Fitting a nanobody to a GreA/GreB domain

The binder covers a largely helical surface with an adjoining strand, where hydrophobic and charged side chains lie side by side. The target is a transcription elongation factor GreA/GreB C-terminal domain-containing protein from Pararcticibacter amylolyticus. All structures and binding effects here come from computer predictions, not measurements.

Target: MVRETRLILTETDFRLLTEFLMEDLHMPVYNRKKLQWKLKTARIVDKEWLPLNVVTTNSNVLVLNTTKNQTFTVHIVSPEDYDGSSHQILVSDPLAVALLGYSRGEDVECELPSGINRLKVLSVCQLSTGEVLV

Starting nanobody, numbered sequentially along its chain: EVQLVESGGGLVQAGGSLRLSCAASGFTVSGAYMTWYRQAPGKEREWVAAIFSSGGTNYADSVKGRFTISRDNSKNTVYLQMNSLKPEDTAVYYCNVTYFDSSDNLVGYWGQGTQVTVSS

This is the structural model for those sequences.
Amino acid sequence: MVRETRLILTETDFRLLTEFLMEDLHMPVYNRKKLQWKLKTARIVDKEWLPLNVVTTNSNVLVLNTTKNQTFTVHIVSPEDYDGSSHQILVSDPLAVALLGYSRGEDVECELPSGINRLKVLSVCQLSTGEVLV
Amino acid sequence: EVQLVESGGGLVQAGGSLRLSCAASGFTVSGAYMTWYRQAPGKEREWVAAIFSSGGTNYADSVKGRFTISRDNSKNTVYLQMNSLKPEDTAVYYCNVTYFDSSDNLVGYWGQGTQVTVSS
Repeated sequence: MVRETRLILTETDFRLLTEFLMEDLHMPVYNRKKLQWKLKTARIVDKEWLPLNVVTTNSNVLVLNTTKNQTFTVHIVSPEDYDGSSHQILVSDPLAVALLGYSRGEDVECELPSGINRLKVLSVCQLSTGEVLV
Repeated sequence: EVQLVESGGGLVQAGGSLRLSCAASGFTVSGAYMTWYRQAPGKEREWVAAIFSSGGTNYADSVKGRFTISRDNSKNTVYLQMNSLKPEDTAVYYCNVTYFDSSDNLVGYWGQGTQVTVSS
């Protein structure tokens, strides 16, 4: 899953992921190496310049796990916005760590308890600051 | 040995200015992600400002327009210029660095902090 085009992170997402990486000692080695590569190589932009199809915090992401042939939706949130609503995951969740910075139509691999899984980003709906899913 | 030494804190009247310094040794600030955080008594540590290896900067909404982070590569030092200070800016200010070591591992270090007190 090596790409020629750089992944794109907002400045906020870069900070949150960096903070998580520095504090977490239990991340699978596979996921840790991929996150370090993401942080080293990604293009960092202001939220206003982030392309609309890029996975970011405060987005709803429709994902296909092609390894298990399962489709699901996640709402990636920052810790300050987390309220335990259905489908919410923190930036520290392995799925969020893997998906952040990827665009609609792209594939990403991450290690889950079942082993390495391939995920395809089917759609991204970026939410405005302060919007809440109901 | 990586070290960060903050300085420049002190007591200042509301509306005043201070410049904090974070002198670095054991790495070069030009290739690093440098941040300032602050922590007021009884509150959680709060992110304030960041400067990227590219030179790009970002600020928390509460300080945007009043604080400026900058870097002097020749002195291996990062600064936080704080203008139009308010009593709510009172906190211990911490410098943090994150960079990739020679093995491509992301490593991070904290300074010991410098007290800023803004009186009304």

Problem. Asn58, in the binder's CDR2 loop, hydrogen-bonds to target Glu11. What does Asn58Phe do?

Solution. Predicted binding is much stronger, and this becomes the working design. Phe58 lies against target Glu11, Ile44, Val45 and Asp46, while binder Tyr33 gains a hydrogen bond to Glu11. The flat, nonpolar ring probably suits the hydrophobic strand, outweighing contacts lost elsewhere.

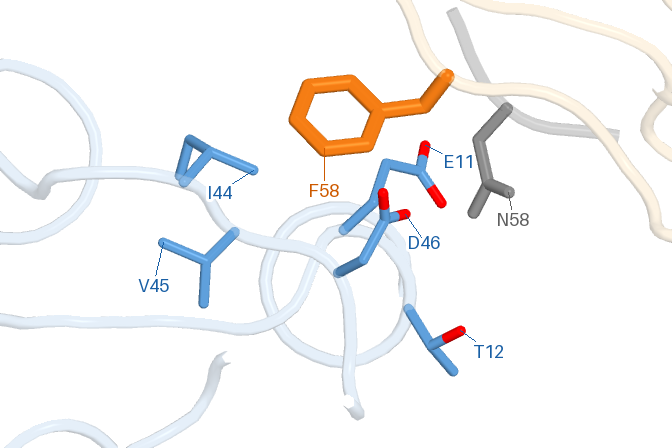
Asn58Phe beside target Glu11, Ile44, Val45 and Asp46, with the old side chain gray, the new orange and the target blue. Only one of the repeated predictions is pictured each time, with dashes for its possible hydrogen bonds; a bond that most other predictions lack is treated as absent in the text.

Problem. Binder Ser53 and Ser54, in CDR2, make no lasting target contact. Does Ser53Pro/Ser54Asp matter?

Solution. The variant ranks better, and both changes join the working design. Neither new residue holds on to the target, so contacts do not explain the gain. Proline may stiffen the loop, but neither change can be credited alone.

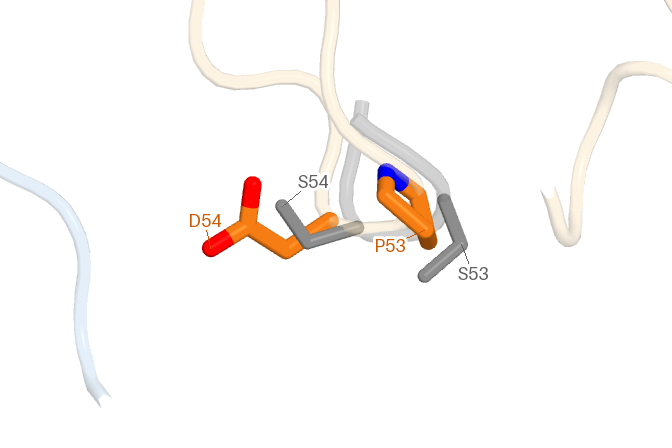
Ser53Pro/Ser54Asp, with no target residue near enough to draw.

Problem. Tyr33, in the binder's CDR1, hydrogen-bonds to target Glu11 and touches Phe14; binder Phe58 covers the strand. What follows from Tyr33Glu/Phe58Leu?

Solution. It ranks far worse and cannot be placed reliably on the target. Losing two rings and bringing a negative charge toward Glu11 could both contribute.

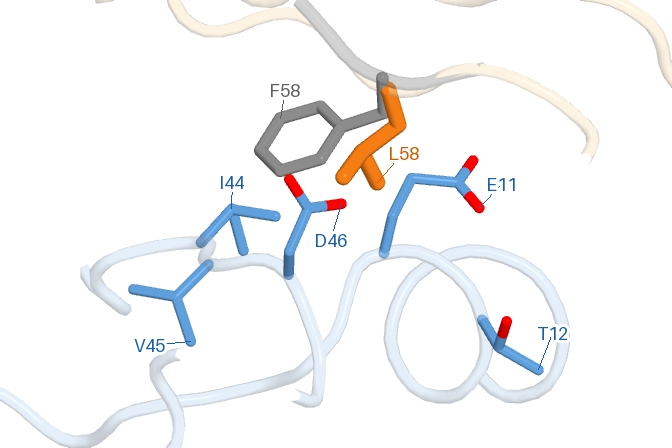
Phe58Leu, overlaid on the earlier pose, near target Glu11, Ile44, Val45 and Asp46.

Problem. Phe52 in CDR2 contacts target Glu11, Phe14 and Ile44; Leu106 in CDR3 contacts target Thr18, Leu21 and Met22. How does Phe52Trp/Leu106Trp fare?

Solution. It is expected to be a much weaker binder, and no trustworthy complex emerges. Tryptophan may be too bulky at one or both sites.

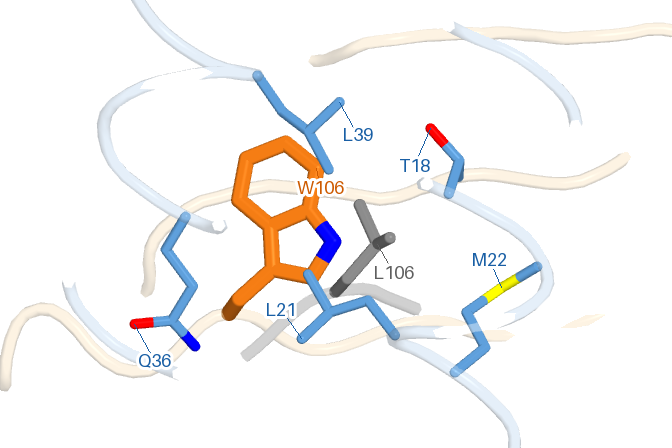
Leu106Trp among target Thr18, Leu21, Met22, Gln36 and Leu39.

Problem. Ala50 in CDR2 touches target Glu11. Asp104 in CDR3 forms a salt bridge with target Lys40 and a backbone hydrogen bond to Gln36. What about Ala50Lys/Asp104Glu?

Solution. Predicted binding is far weaker. Lys50 pairs with Glu11 but approaches positively charged target Arg15, and binder Tyr33 and Trp47 lose their hydrogen bonds to Glu11. Glu104 keeps the backbone bond but loses the salt bridge. The new charge pair apparently cannot repay these disruptions.

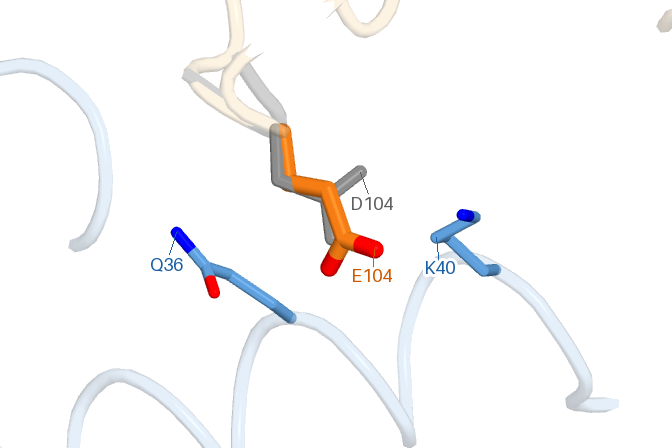
Asp104Glu beside target Gln36 and Lys40.

Problem. Val107 in CDR3 only grazes target Met22. What does Val107Trp bring?

Solution. It ranks worse. The larger side chain still just brushes Met22, and the contacts leave the decline unexplained.

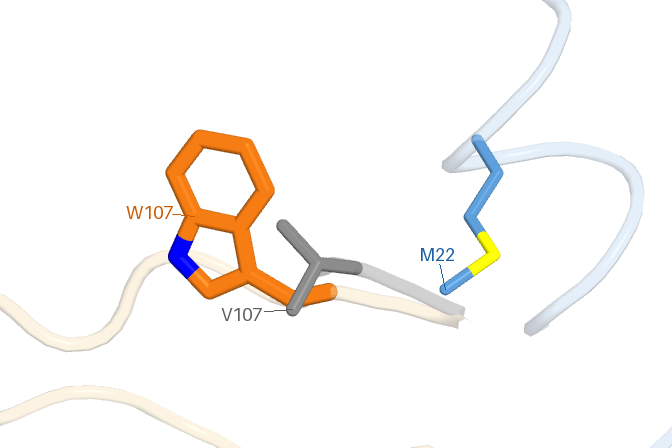
Val107Trp near target Met22.

Problem. Binder Tyr33 and Phe52 both meet target Glu11 and Phe14. What happens with Tyr33Ser/Phe52Ala?

Solution. The pair is predicted to be severely damaging, leaving the binder's placement uncertain. Such small side chains probably leave hydrophobic Phe14 uncovered.

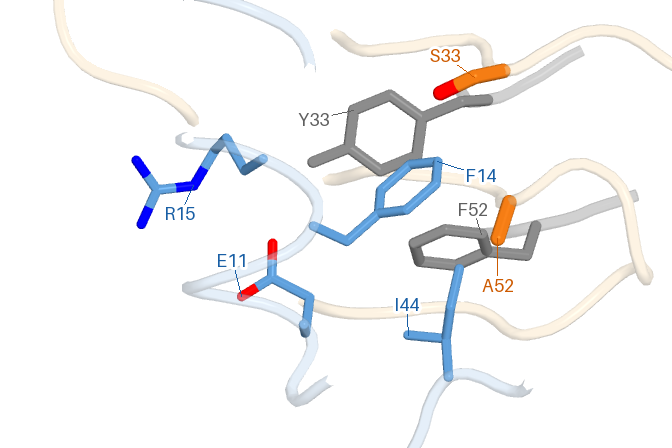
Tyr33Ser/Phe52Ala with target Glu11, Phe14, Arg15 and Ile44.

Problem. Binder Phe52 and Phe58 share target Glu11 and Ile44. Where does Phe52Leu/Phe58Asn rank?

Solution. It ranks far worse, with no dependable binding arrangement. Restoring asparagine presumably surrenders the earlier gain, so the effect of Leu52 itself is unknown.

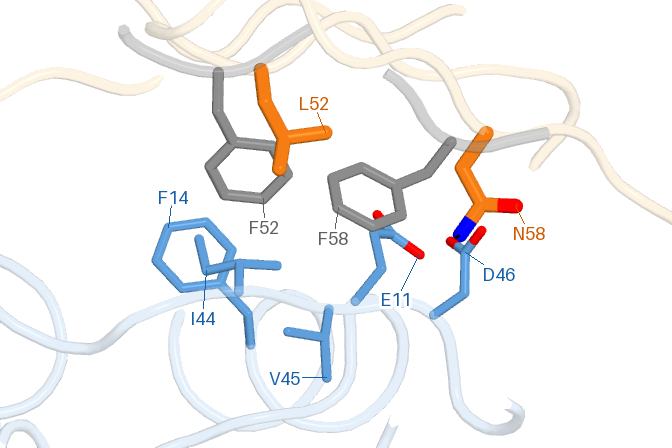
Phe52Leu/Phe58Asn with target Glu11, Phe14, Ile44, Val45 and Asp46.

Problem. Binder Leu106 rests against target Thr18, Leu21 and Met22. What is the effect of Leu106Gly?

Solution. The variant is predicted to bind much worse. Gly106 scarcely reaches Met22, and binder Trp47 loses its hydrogen bond to target Glu11. This largely nonpolar stretch of helix appears to need a side chain to bury it.

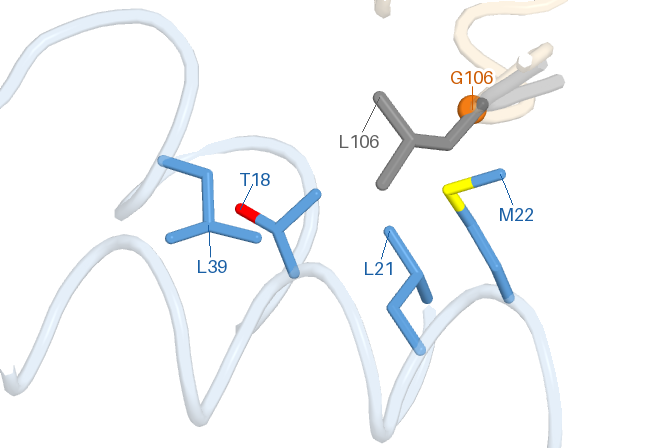
Leu106Gly facing target Thr18, Leu21, Met22 and Leu39.

Problem. Binder Phe58 spans target Glu11, Ile44, Val45 and Asp46. How does Phe58His compare?

Solution. Predicted binding is weaker. His58 still meets Glu11, Ile44 and Val45 and now hydrogen-bonds to Asp46, but its smaller, more polar ring probably suits the hydrophobic strand less well.

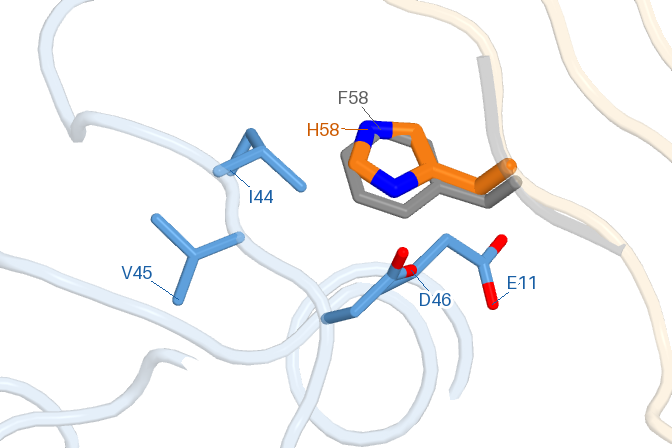
Phe58His beside target Glu11, Ile44, Val45 and Asp46.

Problem. Phe100 in CDR3 lies on target Gln36, Leu39 and Lys40. What does Phe100Thr do?

Solution. It ranks far worse. Thr100 makes only glancing contact with Lys40, while binder Asp104 loses its bond to Gln36 and binder Leu106 leaves target Thr18. The ring likely both covers this helix and supports its own loop.

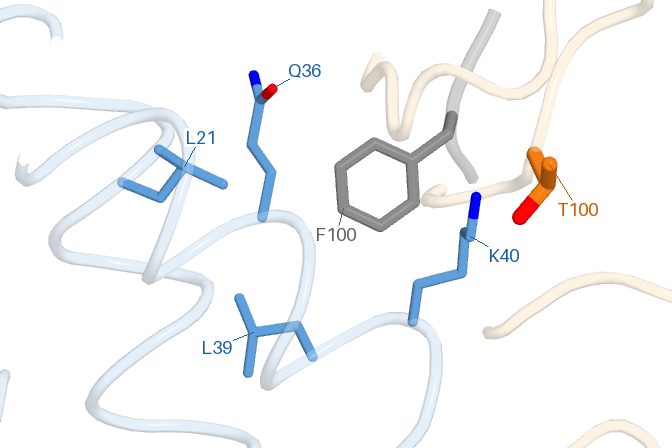
Phe100Thr among target Leu21, Gln36, Leu39 and Lys40.

Problem. Binder Phe58 reaches from target Glu11 to the strand. What does Phe58Leu do on its own?

Solution. It is predicted to be highly damaging. Leu58 leaves the strand and contacts target Glu11, Thr12 and Arg15. Binder Tyr33 and Trp47 lose their hydrogen bonds to Glu11, and binder Asp54 comes near that like charge. Hydrophobicity alone seems insufficient to hold the pose.

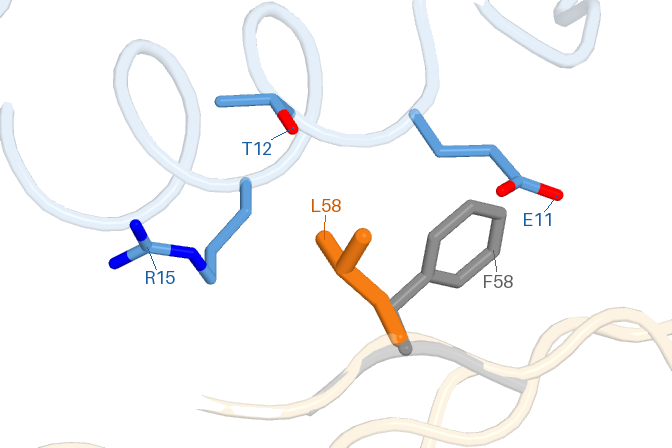
Phe58Leu, with the old binder overlaid on the new pose, near target Glu11, Thr12 and Arg15.

Problem. What if Phe58Gly removes the binder side chain that covers target Glu11 and the strand?

Solution. The variant ranks worse. Gly58 hardly meets Glu11, both hydrogen bonds to that glutamate disappear, and binder Tyr37 bonds to target Glu19. Glycine costs less than leucine, perhaps because an empty space is easier to accommodate than an ill-fitting shape.

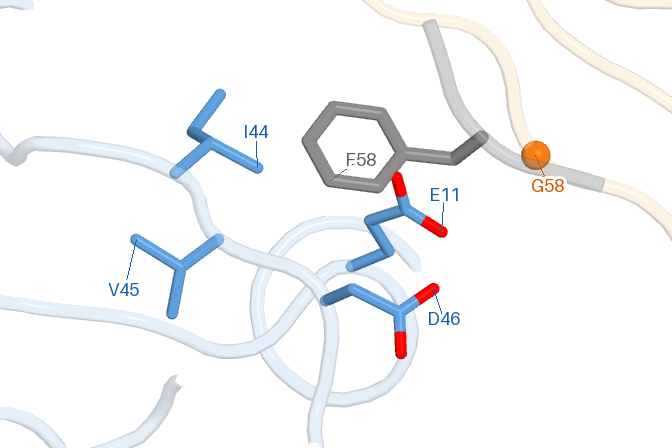
Phe58Gly with target Glu11, Ile44, Val45 and Asp46.

Problem. Binder Phe100 and Asp104 both engage target Gln36 and Lys40. How does Phe100Ile/Asp104Thr fare?

Solution. A far weaker binder is expected, and its position on the target is unresolved. Loss of the ring, the negative charge or both may be responsible.

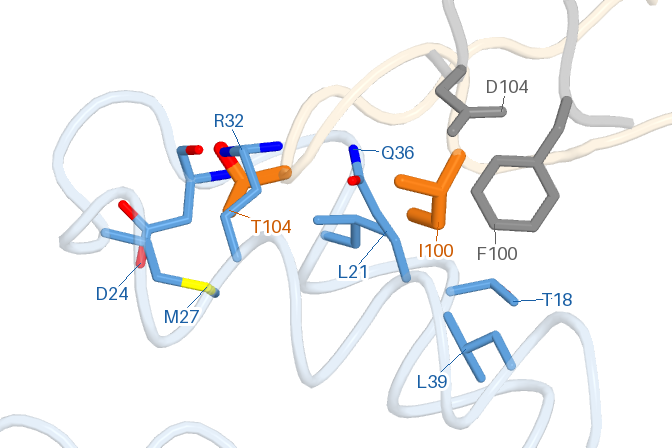
Phe100Ile/Asp104Thr, overlaid on the earlier pose, near target residues including Gln36 and Leu39.

Problem. Binder Asp104 pairs with target Lys40. What comes of Asp104Lys?

Solution. It is predicted to bind far worse, without a convincing docked structure. Reversing the charge probably turns attraction to Lys40 into repulsion.

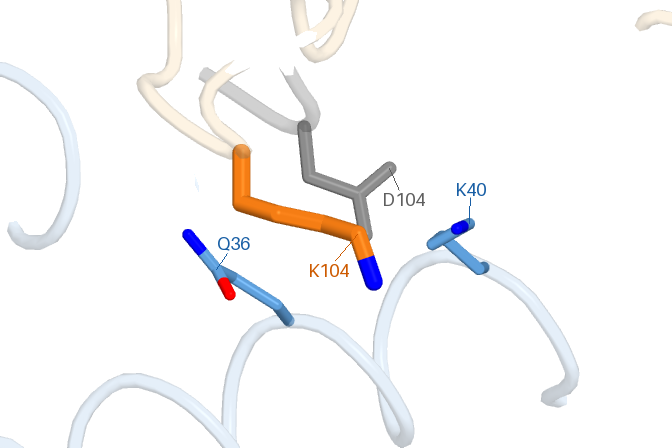
Asp104Lys, overlaid on the earlier pose, beside target Gln36 and Lys40.

Problem. Binder Tyr33 bonds to target Glu11 and leans on Phe14. What results from Tyr33Gln?

Solution. Predicted binding is much weaker. Gln33 still touches Phe14 but makes no bond to Glu11. Tyrosine's rigid ring likely holds its hydroxyl where the glutamate can accept a hydrogen bond.

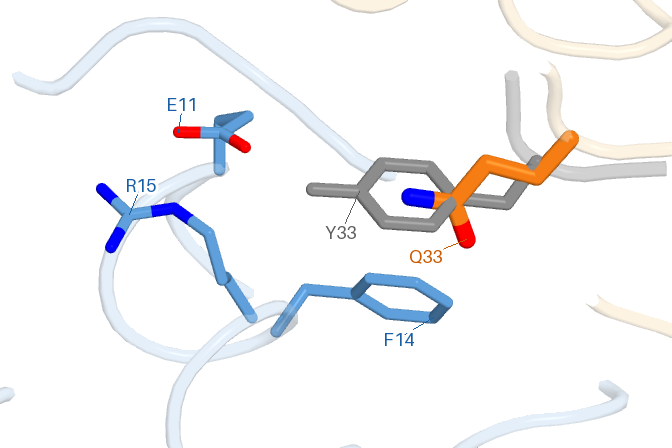
Tyr33Gln with target Glu11, Phe14 and Arg15.

The best design overall is Ser53Pro/Ser54Asp/Asn58Phe. It ranks far better than the start, and its interface is predicted with moderate confidence.

Its sequence: EVQLVESGGGLVQAGGSLRLSCAASGFTVSGAYMTWYRQAPGKEREWVAAIFPDGGTFYADSVKGRFTISRDNSKNTVYLQMNSLKPEDTAVYYCNVTYFDSSDNLVGYWGQGTQVTVSS

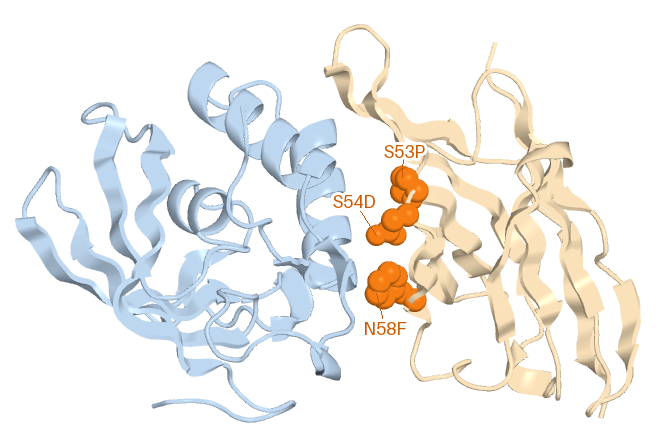
The final complex, target pale blue and binder pale orange, with Ser53Pro/Ser54Asp/Asn58Phe as orange spheres.

What, then, does this target want? The predictions favor phenylalanine at binder position 58, over target Ile44 and Val45, and tyrosine at 33, covering target Phe14 while bonding to Glu11. In CDR3 they favor a ring at 100, an aliphatic side chain at 106 and aspartate at 104, opposite target Lys40. Binder Pro53 and Asp54 are favored as a pair. Binder Phe52 and the small Ala50 also line the interface, though neither is varied alone. In the nanobody framework, Trp47 bonds to target Glu11 and Lys64 pairs with target Glu48; both positions are untested.

The predictions argue against shrinking the side chains at 33, 58, 100 or 106, placing positive charge at 104, or adding tryptophan at 107. They also suggest that a new hydrogen bond or salt bridge is a poor trade when it comes at the cost of nonpolar packing or the existing bonds to target Glu11.